# Binding a nanobody to the C31–C34 face of a disulfide oxidoreductase

## The surface being covered

The target is a disulfide oxidoreductase from an unclassified Candidatus Epulonipiscium, possibly one domain of a longer protein. The binder covers a mixed patch. On one side are the helix residues A18, I21, K22, M25 and N26, which offer greasy side chains and one positive charge. On the other is the loop from G28 to C34, where H30 and F32 stand beside the cysteines C31 and C34, and where exposed backbone can accept or donate hydrogen bonds.

Target sequence: MTVSKDMMISQIVQMGDAELIKILMNVGMHCFGCPSAQMETLGQACAAHEVNADAIVEQMNNYLATK

The binder is a nanobody. Its residues are numbered straight along the chain, not by an antibody scheme.

Starting binder sequence: QVQLQESGGGLVQAGGSLRLSCAASGRGFEILEMGWFRQAPGKEREFVATINLLIGKTYYTDSVKGRFTISRDNAKNTVYLQMNSLKPDDTAVYYCAALALYENSDKDTTLDTYWGQGTQVTVSS

Folding the sequences together gives this model.
Amino acid sequence: MTVSKDMMISQIVQMGDAELIKILMNVGMHCFGCPSAQMETLGQACAAHEVNADAIVEQMNNYLATK
Amino acid sequence: QVQLQESGGGLVQAGGSLRLSCAASGRGFEILEMGWFRQAPGKEREFVATINLLIGKTYYTDSVKGRFTISRDNAKNTVYLQMNSLKPDDTAVYYCAALALYENSDKDTTLDTYWGQGTQVTVSS
């Protein structure tokens, strides 16, 4: 299973993987008080927090490959 | 499980200040985010402020920006809400919330939101 920058944040959260959730939180995401965050793609969230989406996707997929 | 205990509520005159505290306790969990919500009688619970505990970033609802400050004490697993320039419209029960990861006995992790019992804040004119 891999992730891409076109996946919705809600899809990634629903995978239920603690490390993926921590990667999202380290991007600068906050879960409380932001109902629209779950309607964003990973790429959109990275852009909003001024981080490189390709790097985050690589980090997530490298982690998933080692499980 | 995570247990949250709020304190610091009370009755205060408009223009006054209060400081709320929320202490998290329990074992087998990692807290990723803590924040405050409030609920006035007859209204839905609404977001007030939160802090991302991994990077320290804070977020506020518009009606409290410049008046409320959320902060943390990492040594005590505690967050605070400093409430200044209080208005009657701030009257509500204030709830602490924590987003936490918990590893159960099957080594699965669960992401869930935990809530305190609430503390009453009443702002009189």

All structures and outcomes described here were computed, and none was measured in a laboratory.

In the starting model, three binder loops shared the patch. From CDR1, E30 formed a salt bridge with the target's K22, L32 covered M25, and E33 reached the C31–F32 backbone. CDR2 sat over M25, N26, G28 and H30. CDR3 ran from F32 across to A18 and I21, while the framework residues F37 and F47 touched F32.

## CDR1 and CDR2 around the target's H30

The first variant combined E33D, G35L and Y59L. Together they were predicted to impair binding severely, and the starting design stayed the current lead. E33 had hydrogen-bonded to the backbone of the target's C31 and F32, and Y59 to that of G28; G35 only grazed F32. The model found no dependable placement for the new side chains. Losing the polar groups of Y59 may have contributed, but the three mutations cannot be separated.

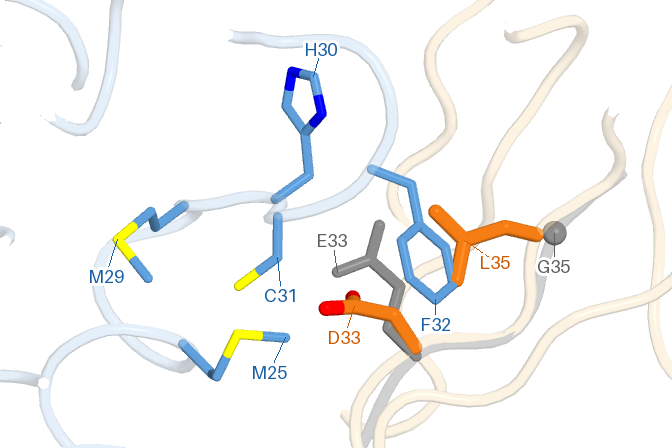
E33D and G35L laid onto the earlier design's pose, near the target's M25, M29, H30, C31 and F32 (old side chains gray, new ones orange, target residues blue). Only one of the repeated predictions is pictured each time, with dashes for its possible hydrogen bonds; a bond that most other predictions lack is treated as absent in the text.

The next variant joined E30L, G35A and N52T. This set, too, was predicted to be very harmful, and the lead was unchanged. E30 had paired with the target's K22, and the side chain of N52 had hydrogen-bonded to the backbone of M25 and M29. No trustworthy new contacts emerged. Removing the negative charge opposite K22 probably hurt, though its share is unknown.

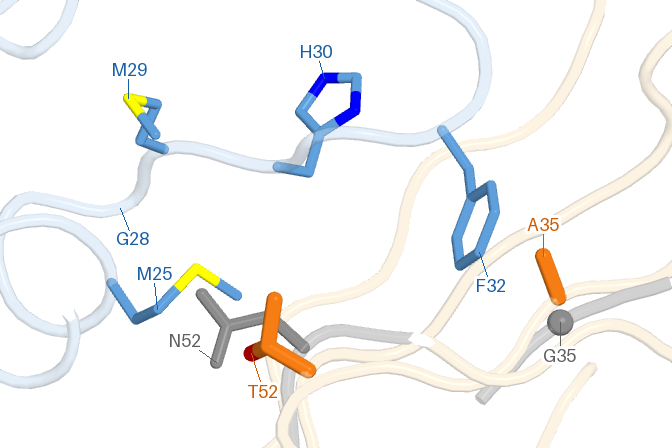
N52T and G35A beside the target's M25, G28, M29, H30 and F32.

## The CDR3 flank and the acid at position 33

G28D, T109V and T113V were then tried as one variant. The combination was predicted to impair binding, so the lead held. D28 had no steady target contact, like G28 before it, and V109 still lay against the target's A18. V113, however, lost T113's contact with F32, while F47 let go of F32 and T50 of H30. That loosening around F32 and H30 may explain the result, without showing which mutation caused it.

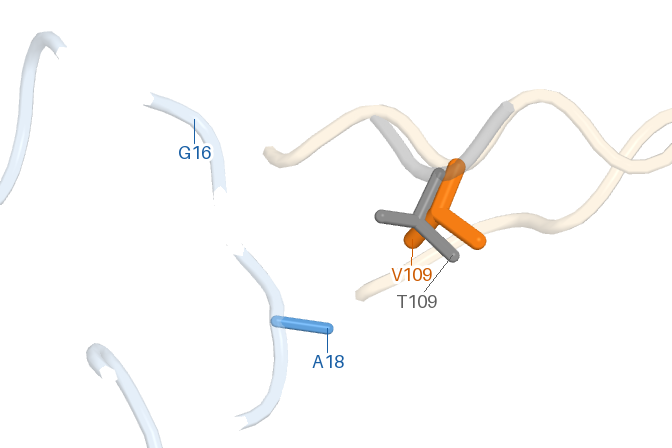
T109V beside the target's G16 and A18.

E33D was next tested alone. It was predicted to be harmful, and E33 was kept. D33 still hydrogen-bonded to the C31 backbone and gained a bond to the target's H30, but it lost the bond to the F32 backbone and the contacts with H30 and C31 side by side. Elsewhere, K57 picked up a hydrogen bond to H49. Both residues are acidic, so the likely difference is length: aspartate is one carbon shorter.

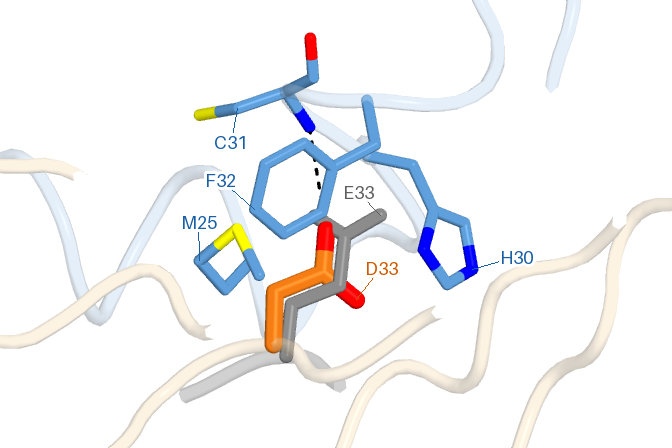
E33D beside the target's M25, H30, C31 and F32.

## CDR2 polar contacts and the CDR1 and CDR3 faces

The following variant carried N52L, Y59Q and L99W. As a group they were predicted to impair binding, and none was carried forward. In the lead, N52 and Y59 hydrogen-bonded to target backbone, and L99 lay against C31 and F32. The replacements had no reliable placement. Leucine cannot replace the hydrogen bonds of N52, a plausible part of the loss, but the bulkier W99 is an equally open suspect.

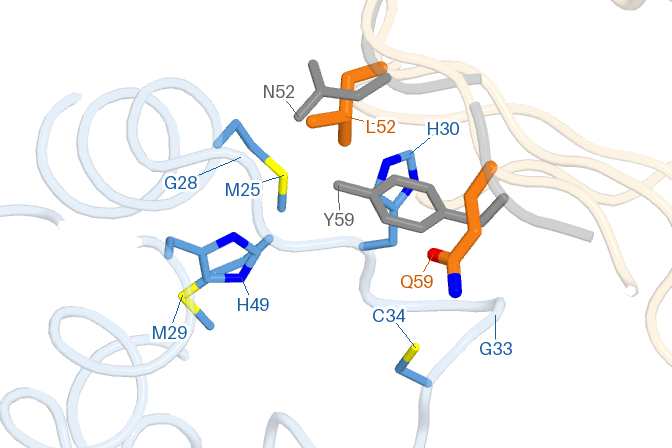
N52L and Y59Q beside the target's M25, G28, M29, H30, G33, C34 and H49.

L32I, G35N and L111V came next. This trio was predicted to be harmless, with no clear change in either direction, and the lead was retained. The binder shifted on the target. I32 only brushed I21 and M25, and N35 only brushed G33, while V111 touched G16, A18 and I21 and formed a backbone-to-backbone hydrogen bond with G16. E30 lost its salt bridge with K22. E33 exchanged its bond to the C31 backbone for one to G33 and left H30, and F47 reached C34 and P35. Gains and losses appear to have roughly cancelled.

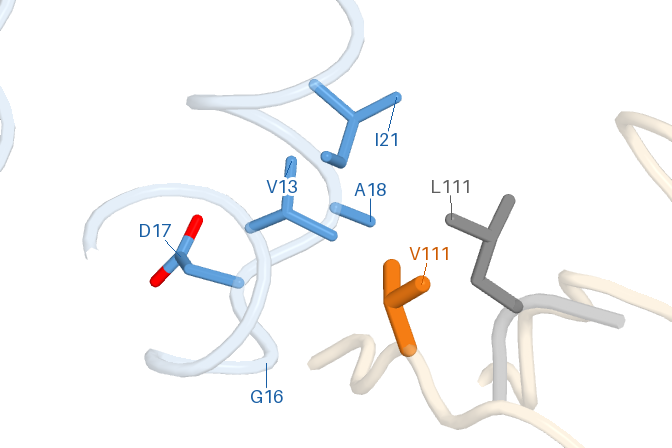
L111V beside the target's V13, G16, D17, A18 and I21.

In another variant, L32V, N52T and Y59N were made together. They were predicted to impair binding severely, and the lead stood. At stake were L32's cover over the target's M25 and the hydrogen bonds from N52 and Y59 to the backbone of the M25–M29 stretch. The model gave no settled arrangement for the replacements. All three side chains are smaller than the originals, so lost reach is a reasonable guess.

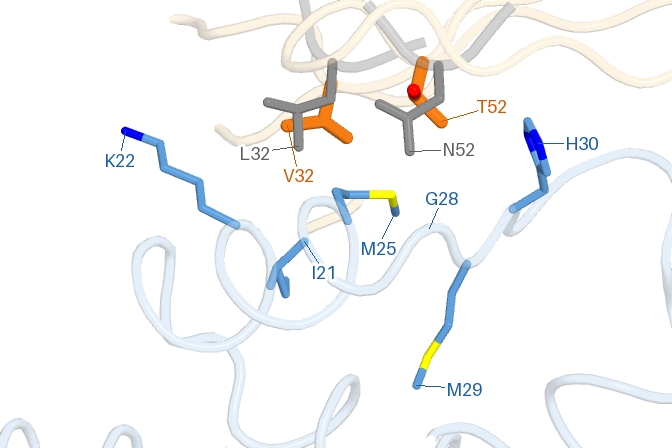
N52T and L32V beside the target's I21, K22, M25, G28, M29 and H30.

## CDR2 over the target's M25 and N26

T50V, I55R and L111I formed the next variant. The set was predicted to be harmful and was not adopted. Several contacts looked sound: V50 kept H30 and F32, R55 hydrogen-bonded to the backbone of the target's N26 and V27, I111 touched A18 and I21, and E33 gained M25. But L54 lost K22, and Y59 lost its bond to the G28 backbone. Those losses may have outweighed the gains; the contacts do not settle it.

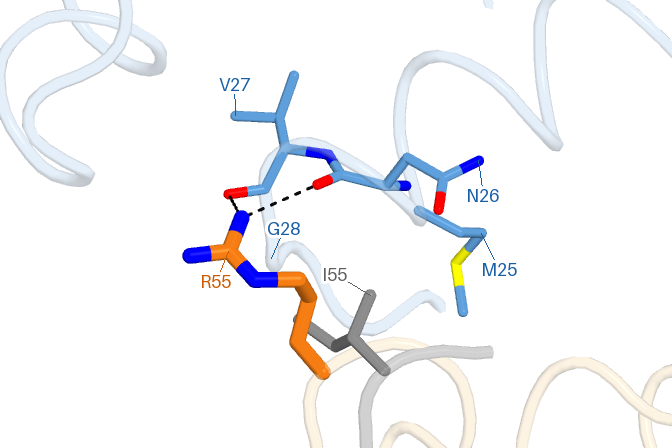
I55R beside the target's M25, N26, V27 and G28.

M34F, L54H and L111S followed. In combination they were predicted to impair binding severely, leaving the lead in place. M34 had merely grazed the target's F32, but L54 covered K22 and M25, and L111 covered I21. The altered side chains could not be placed with any certainty. Exchanging two leucines for polar residues probably weakened the greasy contact here.

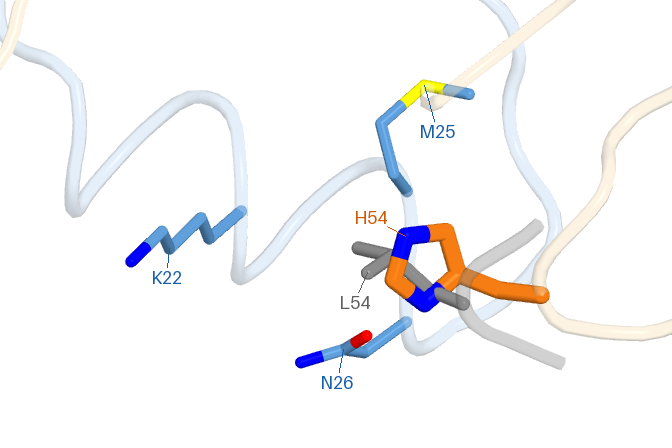
L54H beside the target's K22, M25 and N26.

## The outer end of CDR3

D108K was tested alone. It was predicted to be harmless, about level with the lead, which kept D108. Neither the aspartate nor the lysine had a steady contact with the target, which fits the lack of any clear effect despite the reversed charge.

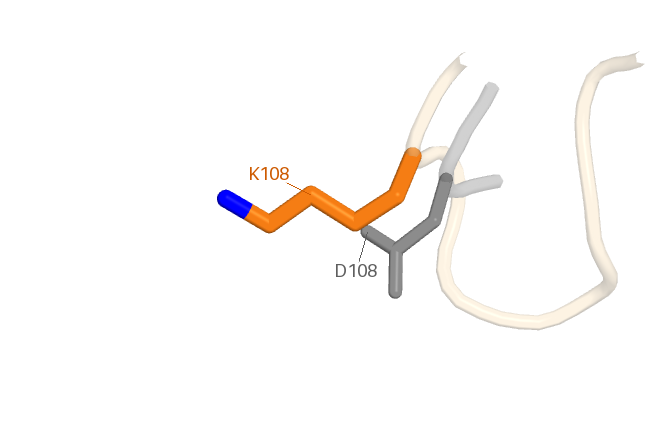
D108K, with the old binder laid onto the new pose and no target residue close enough to be drawn.

## CDR2 again, with its CDR3 neighbor

L54S, I55N and Y59L were combined next. The variant was predicted to impair binding, and the lead was kept. S54 held the target's M25 but not K22, N55 only skimmed M25 to G28, and L59 touched H30 and G33 without the hydrogen bond to G28. E33 did gain one to H30. Smaller or more polar side chains at 54 and 55 probably covered the helix less well.

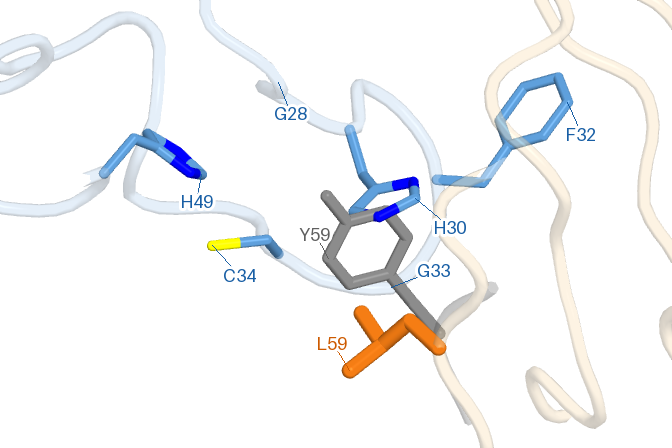
Y59L beside the target's G28, H30, F32, G33, C34 and H49.

N52Y, Y59N and L99I were also tried together. They were predicted to be very harmful, and the lead did not move. The original N52 and Y59 bonded to target backbone, while L99 lay on C31 and F32. No dependable contacts replaced these. Tyrosine is much larger than asparagine, so crowding at position 52 is possible, though unproven.

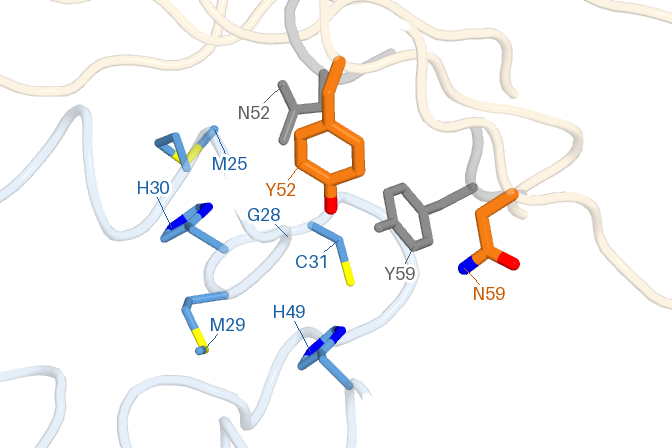
N52Y and Y59N beside the target's M25, G28, M29, H30, C31 and H49.

## The CDR2 edge and the tip of CDR3

The next variant joined K57N, Y59I and T109V. The combination was predicted to improve binding and became the current lead. K57 had only grazed the target's H49. N57 instead touched G28 and H30, its side chain hydrogen-bonding to the G28 backbone and its own backbone to H30. I59 kept H30 but gave up Y59's bond to G28. V109 reached G16 and D17 as well as A18. N57 perhaps took over the polar role of Y59, leaving position 59 free to be greasy; no single mutation can claim the gain.

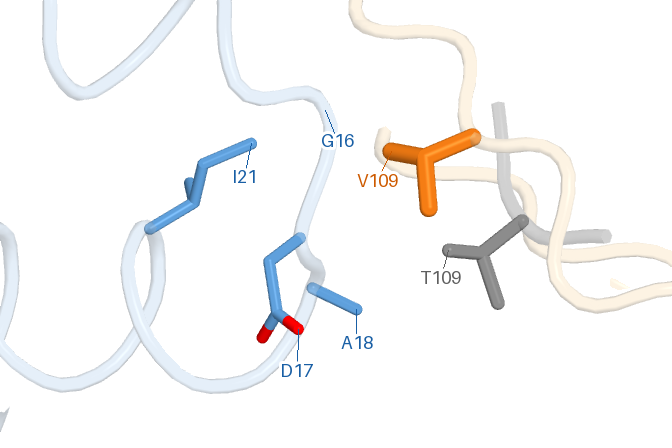
T109V beside the target's G16, D17, A18 and I21.

L99A was then made alone on this new lead. It was predicted to be helpful and was carried forward. A99 still lay against the target's C31 and F32. Nearby, E33 exchanged its bond to the F32 backbone for one to H30, N57 now bonded to H30 through its side chain, and L101 reached I21, while L54 lost N26. A smaller residue may simply fit better between the binder and F32.

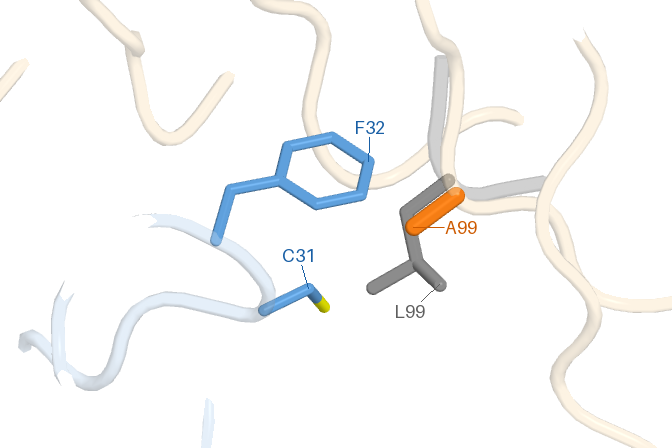
L99A beside the target's C31 and F32.

## L32 and the outer end of CDR3

L32A was the next single mutation. It was predicted to impair binding, and the lead retained L32. The leucine had covered both K22 and M25 of the target; the alanine touched only M25, and L101 lost A18. The shorter side chain probably left part of the helix uncovered.

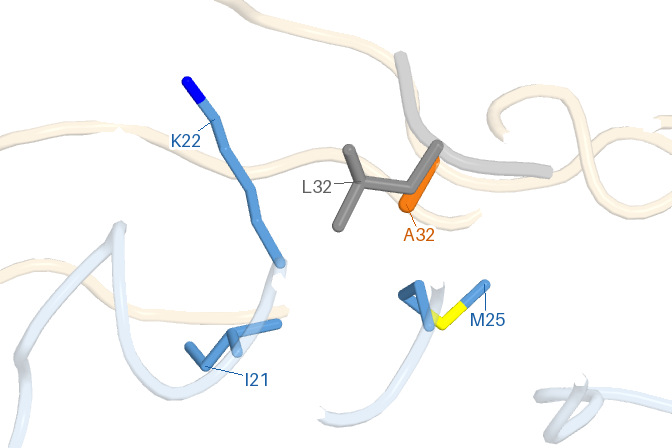
L32A beside the target's I21, K22 and M25.

I31A, Y102I and D108K were then made together. This variant was predicted to improve binding and became the current lead. Positions 31 and 102 had no steady target contact before or after. D108 had only brushed G16, whereas K108 hydrogen-bonded to the backbone of the target's M15, and V109 regained G16. The longer lysine may help by reaching M15, but D108K alone had been neutral on the starting design, so the credit remains undivided.

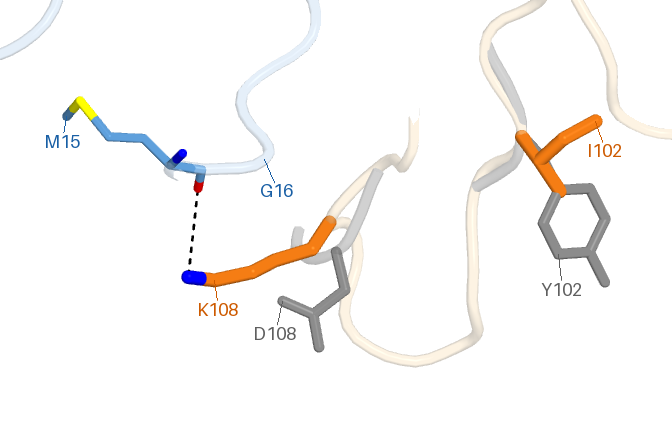
D108K and Y102I beside the target's M15 and G16.

## Charge at the target's K22 and the limits of CDR2

E30L, I51L and A98F formed another variant. They were predicted to be harmful together, and the lead was unchanged. L30 still touched the target's K22 but could not form the salt bridge. L51 lost a slight contact with H30, and F98 grazed F32 much as A98 had. New contacts from K108 to G16 and from L111 to C31 did not compensate. The missing charge pair is the likeliest weakness, though not an isolated one.

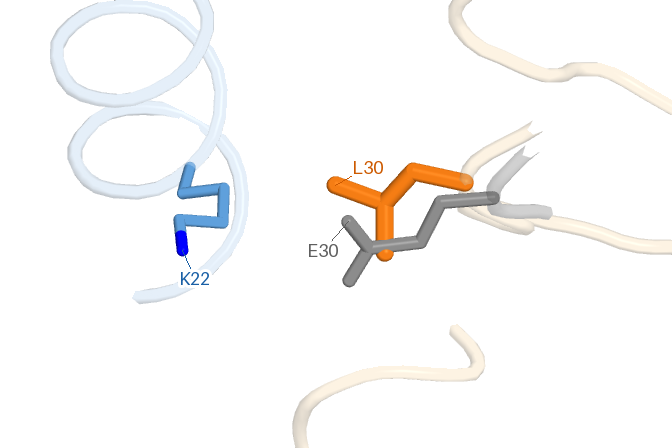
E30L beside the target's K22.

N57K, I59Y and K108L came next, the first two restoring the starting residues. The set was predicted to impair binding severely and was not kept. Y59 recovered its bond to the G28 backbone, but K57 had no steady target contact, and L108 merely skimmed M15 and G16. F47 also lost F32 and G33, and I55 lost G28. Losing the hydrogen bonds of N57 and K108 probably mattered, in unknown proportion.

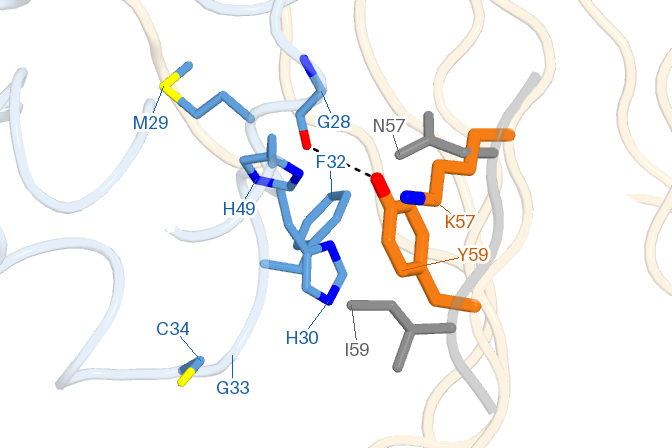
I59Y and N57K beside the target's G28, M29, H30, F32, G33, C34 and H49.

The last variant combined L32R, I51F and L111V. Together they were predicted to be very harmful, and the lead remained. L32 had covered the target's M25, while I51 and L111 made only light contacts. No reliable placement was found for the new side chains. An arginine so near the positively charged K22 may have been repelled.

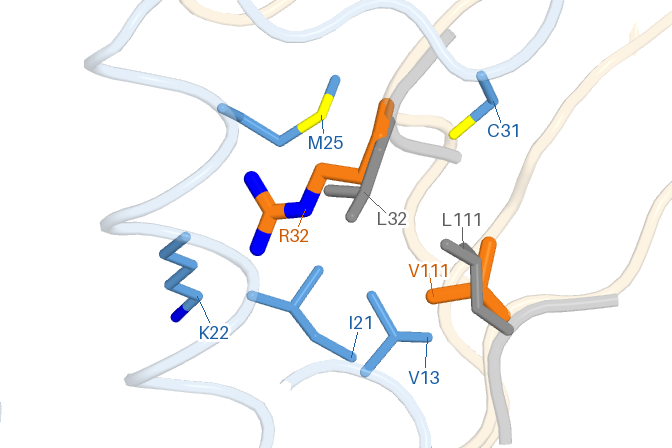
L32R and L111V beside the target's V13, I21, K22, M25 and C31.

## The best design

The overall best was the variant that added I31A, Y102I and D108K, on top of K57N, Y59I, T109V and L99A. It was predicted to bind far better than the starting design.

Final binder sequence: QVQLQESGGGLVQAGGSLRLSCAASGRGFEALEMGWFRQAPGKEREFVATINLLIGNTIYTDSVKGRFTISRDNAKNTVYLQMNSLKPDDTAVYYCAAAALIENSDKKVTLDTYWGQGTQVTVSS

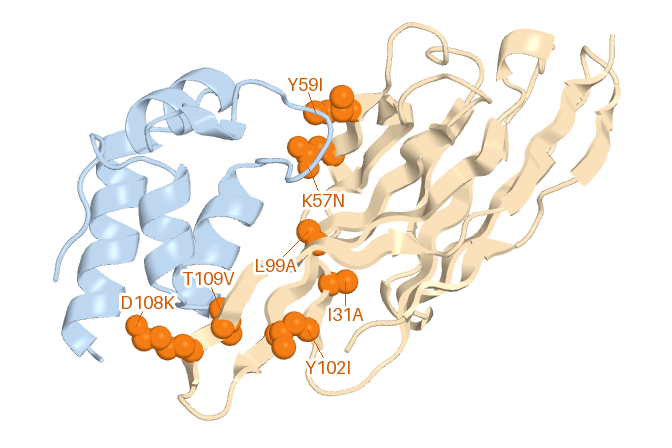
The whole final complex, target pale blue and binder pale orange, with the side chains that differ from the start as orange spheres.

## What this target wants from a binder

The predictions favor a glutamate at position 33, long enough to work along the target's H30–F32 loop; aspartate was worse even alone. They also favor leucine at 32 over the target's M25, since alanine alone was worse. At 99, beside C31 and F32, they favor small alanine over leucine, and variants with tryptophan or isoleucine there also fared badly, though in company.

Other lessons are less certain because mutations came together. Asparagine at 52 is worth keeping for its bonds to the M25 and M29 backbone: every variant that replaced it lost. Asparagine at 57 with isoleucine at 59 looks like a good pair beside G28 and H30, whereas leucine, glutamine or asparagine at 59 appeared only in losing variants with K57. Leucine at 54 and isoleucine at 55 suit the M25–N26 surface better than the polar replacements tried.

A negative charge at 30 suits K22, but one neutral variant lost that salt bridge, so it may not be essential. Lysine at 108 and valine at 109 accompany the best result near M15 to A18, yet each also appeared without benefit. The predictions advise most clearly against shortening E33 or L32, and more tentatively against giving up N52's polar group or adding bulk at 99.